# Editing a nanobody against a pyridoxamine 5'-phosphate oxidase family protein

The target was a pyridoxamine 5'-phosphate oxidase family protein from Acidimicrobiales.

Target sequence: MWIDQRGSEVLPRGESLRLLAAAAKEGAVGRLAVSTPGAPVLHPVNFAFEEGVVVVRIGVGSMARHVPGNLVAFEVDGIESEPGRAGGVAWSVLVRGLATSLDTVGAATSEFASSPLPMVPEPGEHVVAIRPDVVTGRRFAVGTSVLTGDRGE

Starting nanobody, numbered sequentially along the chain: EVQLVESGGGTVQPGGSLRLSCEVSGTSSLLFLMGWDRQAPGKQRELVATIMVLNITNYADSVKGRFAISRDKDKNTVYLEMNNLKPEDTAVYYCDVILYNVRTGIYRRSWGQGTQVTVSS

This is the structural model for those sequences.
């Protein structure tokens, strides 16, 4: 286990994914980042965590041009109370993986072919799945308030 | 193998309400799109309502404001609440799902066996 000079704890993958799943259920806001030729781009996003993948919807613009089919980073964080600790404990989960666009075009079954209404987002929007191929989780005491407050009470 | 268990159909008077349920099991794929189609005797199957991952919903014009679709992802179940039912809503209602396997990139579509809804005048 790696702990930095300020007491940051590196979390196991399983615990990191549990934090991610809990945050998704609570409707937390995540951040999606992608490299572009000029600079990295980062935007807050709503997300779901279902069947072991992060799912986001991205709109038009640099995200739509650079996220699908590329490696991306997704981050979510929060503060939790722990029994016997005042001041709170911060956590963060960083996911890196390939972003795959989802669509309904060409979906078919071997037993039935049908022409249902298309069930896609509005034009220019993408529903994107991100596998958590690399997961980095951390837990640490709240910053300067931790230095002046309780540390695990 | 994917299994869809539909329930909640029956007979009601005009103006009545029913709640359909469809429980999806036997898969670890992402439930990308779920919903309901219906088919009345002698008519083509038509879309009623859908819900996608991220709770994106869509409704046929004939049911907007009367029907509400929702899901419970912990139970892999989709619900259709049907209110102010009319005789023209009489049909067999089919649960319809599109699954996506993120590892293989393969889509699969599966249908339920159908449940009868009858609105008797």
């Amino acid at each position: 286990m790696w702990i930095d000079q300020r007491g940051s704890e590196v979390l196991p993958r399983g615990e990191s994914l549990r934090l991610l799943a809990a945050a998704a259920k609570e409707g937390a806001v995540g951040r999606l980042a992608v490299s572009t030729p000029g600079a990295p781009v980062l935007h807050p996003v709503n997300f779901a965590f279902e069947e072991g993948v992060v799912v986001v919807r991205i709109g038009v613009g640099s995200m739509a041009r650079h996220v699908p089919g590329n490696l991306v980073a997704f981050e979510v964080d929060g503060i939790e109370s722990e029994p016997g600790r005042a001041g709170g404990v911060a956590w963060s989960v960083l996911v890196r993986g390939l972003a795959t666009s989802l669509d309904t075009v060409g979906a078919a079954t071997s037993e039935f072919a049908s022409s249902p209404l298309p069930m896609v987002p509005e034009p220019g929007e993408h529903v994107v799945a991100i596998r958590p191929d690399v997961v980095t989780g951390r837990r640490f005491a709240v910053g300067t308030s931790v230095l002046t407050g309780d540390r695990g009470e | 193998e994917v299994q869809l268990v539909e329930s909640g159909g029956g007979t009601v008077q005009p103006g009545g309400s029913l709640r359909l349920s469809c429980e999806v099991s036997g898969t670890s794929s992402l439930l990308f799109l779920m919903g309901w189609d219906r088919q009345a005797p002698g008519k083509q199957r038509e879309l009623v309502a859908t819900i996608m991952v991220l709770n994106i919903t869509n409704y046929a014009d004939s049911v907007k404001g009367r029907f509400a679709i929702s899901r419970d992802k912990d139970k892999n179940t989709v619900y259709l609440e049907m209110n102010n039912l009319k005789p023209e809503d009489t049909a067999v209602y089919y649960c319809d799902v599109i699954l996506y396997n993120v590892r293989t990139g393969i889509y699969r579509r599966s249908w339920g066996q159908g449940t009868q809804v009858t609105v008797s005048s």

All structures here were modeled, and the binding outcomes drawn from them are predictions rather than measurements.

## Trial 1

With nanobody edits p.Leu30Ile, p.Leu54Trp and p.Arg108Ile, predicted affinity decreased sharply. Leu54, in CDR2, had lain against a largely hydrophobic target patch formed by Phe47, Ala48, Val55, Val56 and Arg57. Leu30 in CDR1 also touched target Val55, while Arg108 in CDR3 had no stable partner. Tryptophan may have been too bulky for the patch, but the variant could not be placed reliably.

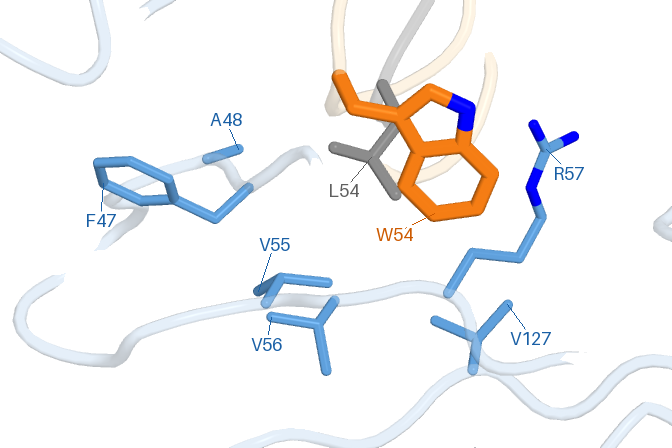
Edit p.Leu54Trp by target Phe47, Val55 and Arg57, with the old side chain gray, the new one orange and target residues blue. Here and below, any dashes link polar atoms that lie close in one sampled model; only those that persist from model to model count as bonds in the text.

## Trial 2

The pair p.Leu54Tyr and p.Tyr107Glu was expected to reduce affinity greatly. In CDR3, Tyr107 had contacted target Ala107 and Asp103, hydrogen-bonding to the latter's backbone. No dependable complex emerged, but glutamate could have been repelled by that aspartate, and a hydroxyl at nanobody position 54 might be costly to bury.

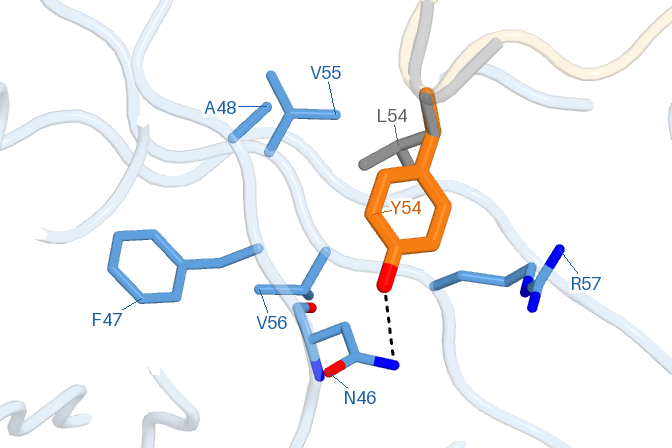
Edit p.Leu54Tyr by target Phe47, Val55 and Arg57.

## Trial 3

The variant carrying p.Leu33Arg, p.Asn58Ile and p.Arg103Met was predicted to bind more weakly. Leu33 in CDR1 and Asn58 in CDR2 had both rested on target Met119. Their replacements only grazed that loop, although Met103 in CDR3 made firmer contact with target Arg131. Losing the packing around the nonpolar methionine probably outweighed this gain.

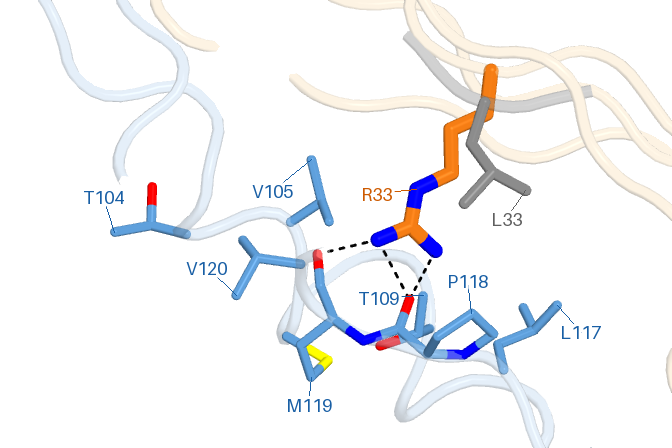
Edit p.Leu33Arg by target Leu117, Pro118 and Met119.

## Trial 4

Together, p.Phe32Leu, p.Leu54Phe and p.Tyr107Arg left predicted affinity about the same, and the parent sequence stayed. Phe54 kept the leucine's contacts and added target Asn46 and Val127, so the patch apparently accepted a plain aromatic ring. Leu32 in CDR1 held target Leu102 but lost Thr104, while Arg107 hydrogen-bonded to the backbone of target Ser101 instead of Asp103.

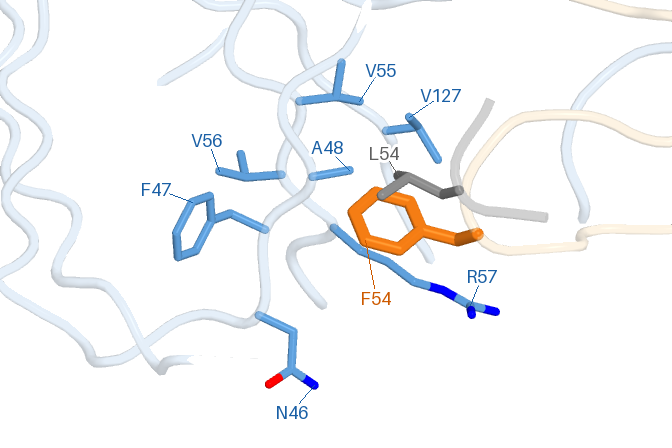
Edit p.Leu54Phe by target Asn46, Phe47, Val55 and Val127.

## Trial 5

Predicted affinity decreased with p.Ser28Thr, p.Phe32Ala and p.Met52Ser. Ala32 scarcely reached target Leu102, on which the phenylalanine had rested, and Ser52 in CDR2 lost the methionine's light contact with target Met119 and Pro121. Thr28 in CDR1, like the serine, only brushed target Glu51. Shortening two hydrophobic side chains together may have left the interface underfilled.

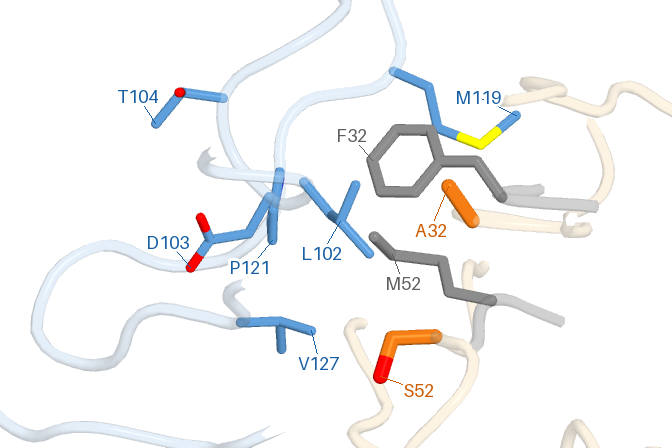
Edits p.Phe32Ala and p.Met52Ser by target Leu102, Thr104, Met119 and Pro121.

## Trial 6

Combining p.Leu54Arg with p.Ile98Pro was predicted to weaken binding severely. No trustworthy arrangement was found, leaving two plausible causes. Arginine would bring a positive charge into the hydrophobic patch beside target Arg57. Proline could distort the base of CDR3, where Ile98 had touched target Ala107.

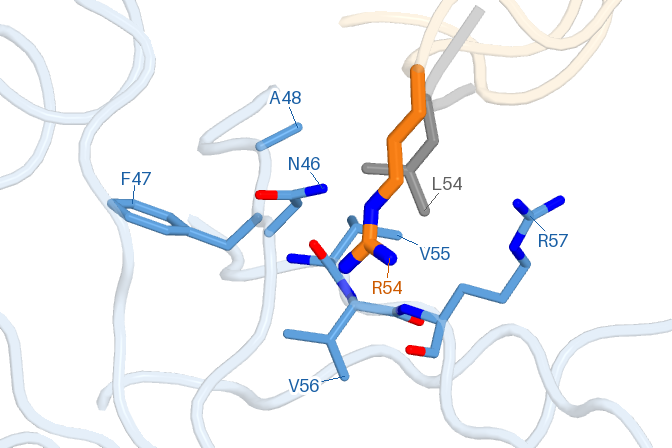
Edit p.Leu54Arg, superposed on the parent's pose, by target Phe47, Val55 and Arg57.

## Trial 7

The CDR3 edits p.Arg103Lys and p.Arg109Tyr brought a large decrease in predicted affinity. Arg103 had only skimmed target Arg131, whereas Arg109 had leaned on target Pro116. Replacing this flexible side chain with a rigid ring seems the likelier cause, though the modeled complex was too uncertain to tell.

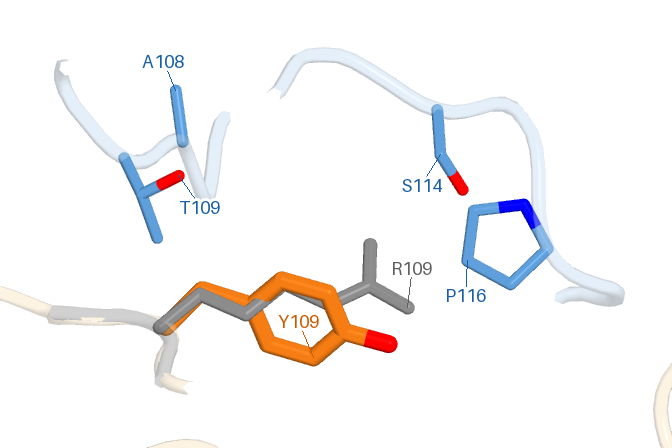
Edit p.Arg109Tyr, superposed on the parent's pose, by target Ser114 and Pro116.

## Trial 8

On their own, p.Phe32Ala and p.Met52Ser were also expected to reduce affinity. Ala32 again hardly met target Leu102, and Ser52 had no lasting partner. The position 28 edit was thus unnecessary for the loss in trial 5, but the contributions of these two remained unresolved.

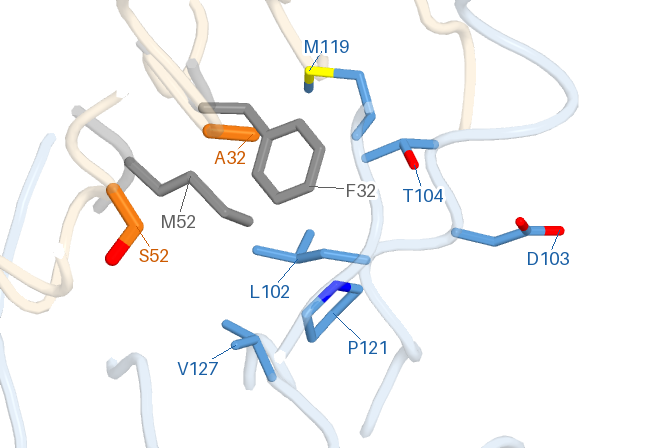
Edits p.Phe32Ala and p.Met52Ser by target Leu102, Thr104, Met119 and Pro121.

## Trial 9

Predicted affinity was essentially unchanged by p.Tyr100Phe and p.Val102Tyr, both in CDR3, and neither was kept. Phe100 retained target Leu102 and added Thr100. Tyr102 preserved the valine's contacts with target Val53 and Arg131 and extended to Pro132. Both rings seemed to fit, without a net benefit.

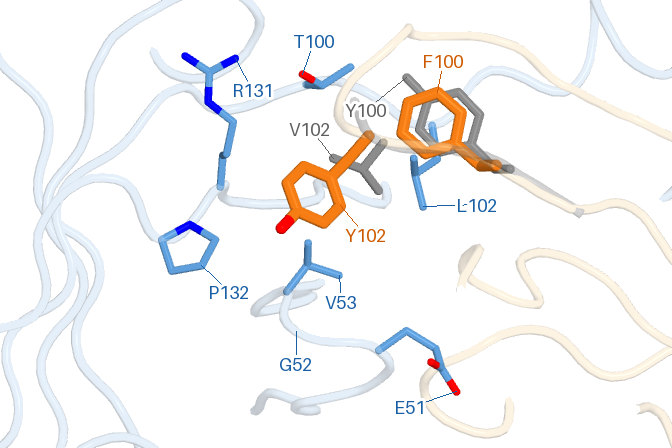
Edits p.Val102Tyr and p.Tyr100Phe by target Val53, Thr100, Leu102, Arg131 and Pro132.

## Trial 10

The combination of p.Val102Tyr and p.Tyr107Phe was predicted to bind more tightly and became the parent sequence. Tyr102 spread across target Gly52, Val53, Arg131 and Pro132. Phe107 gave up the hydrogen bond to target Asp103 and settled on Leu102 and Val105, nonpolar partners suited to a ring without a hydroxyl. Elsewhere, Met52 gained target Val127, while framework Asp74 lost its salt bridge to target Lys25.

Comparison with trial 9 pointed toward Phe107, but did not isolate it, because that variant also changed nanobody position 100.

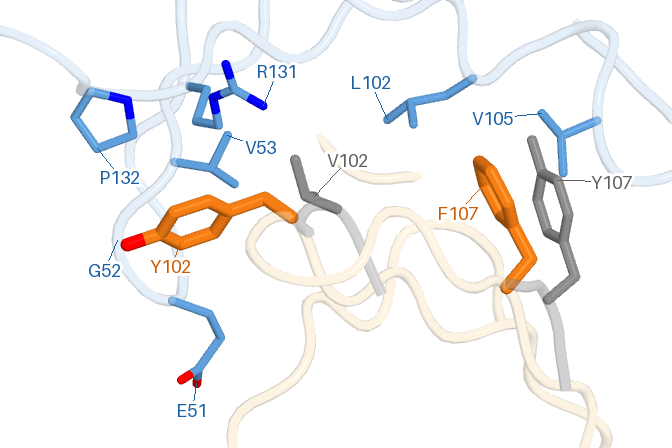
Edits p.Tyr107Phe and p.Val102Tyr by target Val53, Leu102, Val105, Arg131 and Pro132.

## Trial 11

Introducing p.Ser29Gly, p.Phe32Ile and p.Arg109Leu lowered predicted affinity. In the new parent sequence, Arg109 lay against target Phe112 and hydrogen-bonded to Ser115 and the Pro116 backbone, bonds a leucine side chain cannot make. The nanobody bound differently in this model, with Leu109 at target Glu51 and Gly52, and Ile32 on target Thr100 and Val105 instead of Leu102. Gly29 lost the serine's faint contact with target Glu51. Removing the arginine's anchorage may have allowed the shift.

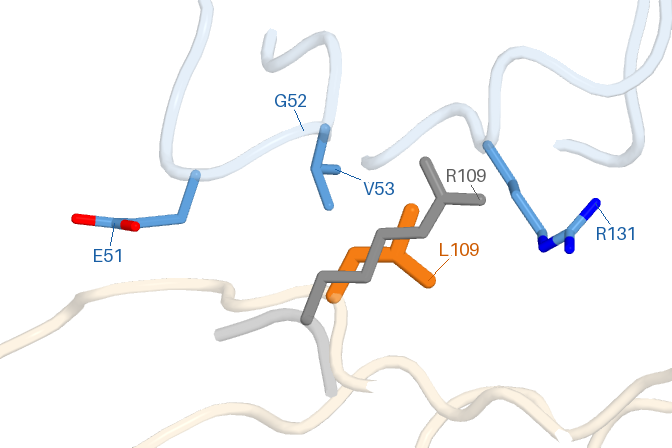
Edit p.Arg109Leu by target Glu51, Gly52 and Val53, with the parent superposed on the variant's pose.

## Trial 12

With p.Leu54Asp and p.Tyr59Asn, the nanobody was predicted to bind far more weakly. It adopted another orientation, in which Asp54 left the hydrophobic patch for a salt bridge with target Arg131. Neither residue at CDR2 position 59 held a stable contact, so the cost of burying a carboxylate was the likelier explanation.

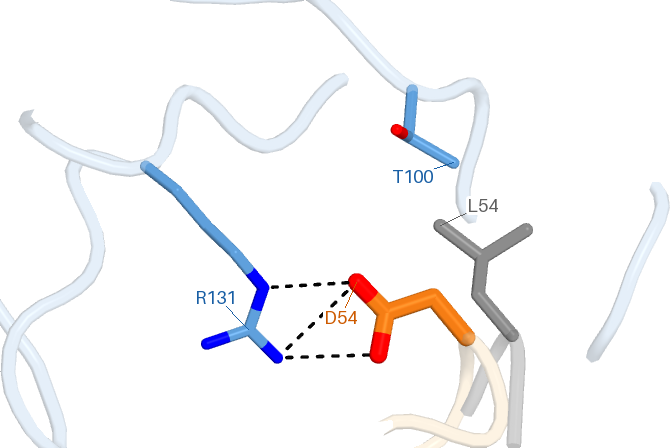
Edit p.Leu54Asp by target Thr100 and Arg131, with the parent superposed on the variant's pose.

## Trial 13

Predicted affinity fell steeply with p.Ser29Asn, p.Tyr100Val and p.Arg109Trp. Ser29 had been peripheral, but Tyr100 had covered target Thr100, Leu102 and Ala129 and hydrogen-bonded to the threonine. Valine would lack that reach, and tryptophan probably could not reproduce Arg109's hydrogen bonds. The variant's placement was too uncertain to check either idea.

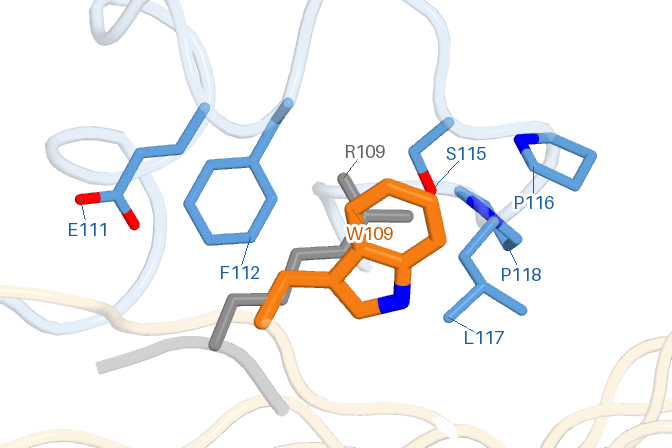
Edit p.Arg109Trp by target Phe112, Ser115 and Pro116.

## Trial 14

The edits p.Ser28Asn, p.Phe32Ser and p.Asn58Lys were expected to enhance affinity, and all three entered the parent sequence. Lys58 kept the contact with target Met119 and added a salt bridge to Glu122, suiting a long side chain with a charged tip. Asn28 still only brushed target Glu51.

Ser32 remained against target Leu102, which Met52 now also reached. A large residue at nanobody position 32 was therefore dispensable here, hinting that losing Met52 had mattered in trials 5 and 8. The salt bridge was a plausible source of the gain, though no variant isolated it.

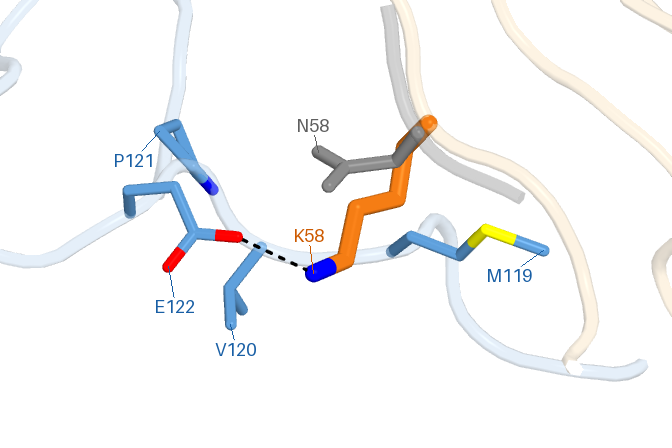
Edit p.Asn58Lys by target Met119 and Glu122.

## Trial 15

A large decrease in predicted affinity followed p.Leu30Arg and p.Ile98Phe. By now, Leu30 rested on target Glu50 and Ile98 on target Pro118. Arginine might have paired with the glutamate, but no credible complex was obtained. Crowding by the phenylalanine was possible, although the contacts did not settle the cause.

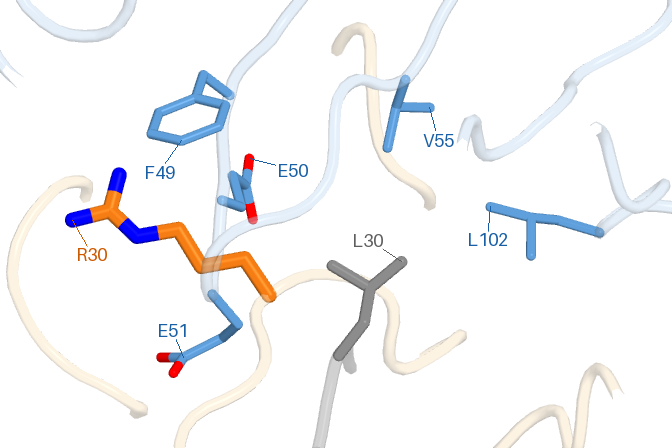
Edit p.Leu30Arg, superposed on the parent's pose, by target Glu50, Glu51 and Val55.

## The resulting design

The best design came from trial 14 and carried p.Ser28Asn, p.Phe32Ser, p.Asn58Lys, p.Val102Tyr and p.Tyr107Phe. It was predicted to bind much more tightly than the starting nanobody, with moderate confidence in the modeled interface.

Final sequence: EVQLVESGGGTVQPGGSLRLSCEVSGTNSLLSLMGWDRQAPGKQRELVATIMVLNITKYADSVKGRFAISRDKDKNTVYLEMNNLKPEDTAVYYCDVILYNYRTGIFRRSWGQGTQVTVSS

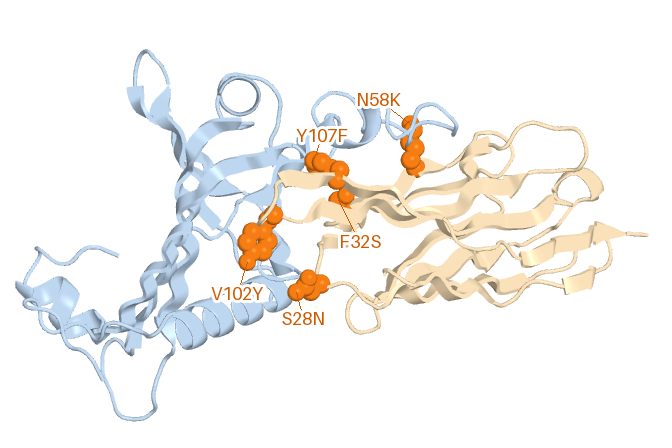
The final complex, with the target pale blue, the nanobody pale orange and side chains differing from the start as orange spheres.

## What the target wants from a binder

The predictions favored a hydrophobic core: leucine, or a tolerated phenylalanine, at nanobody position 54 against target Phe47 and Val55, with Met52, Tyr100 and Phe107 gathered around target Leu102. Tyr102 added an aromatic surface against target Val53, Arg131 and Pro132, while position 32 could be small.

Around this core, the favored design placed long, positively charged side chains. Lys58 paired with target Glu122, framework Arg71 paired with target Glu50, and Arg109 hydrogen-bonded to the target's Pro116 backbone.

Because edits always came in groups, the warnings are inferences. The predictions disfavored charge, tyrosine or tryptophan at nanobody position 54, glutamate at 107, and replacement of Arg109 or Ile98. They also disfavored variants that shortened Met52 or Tyr100, or put arginine in place of Leu30 or Leu33.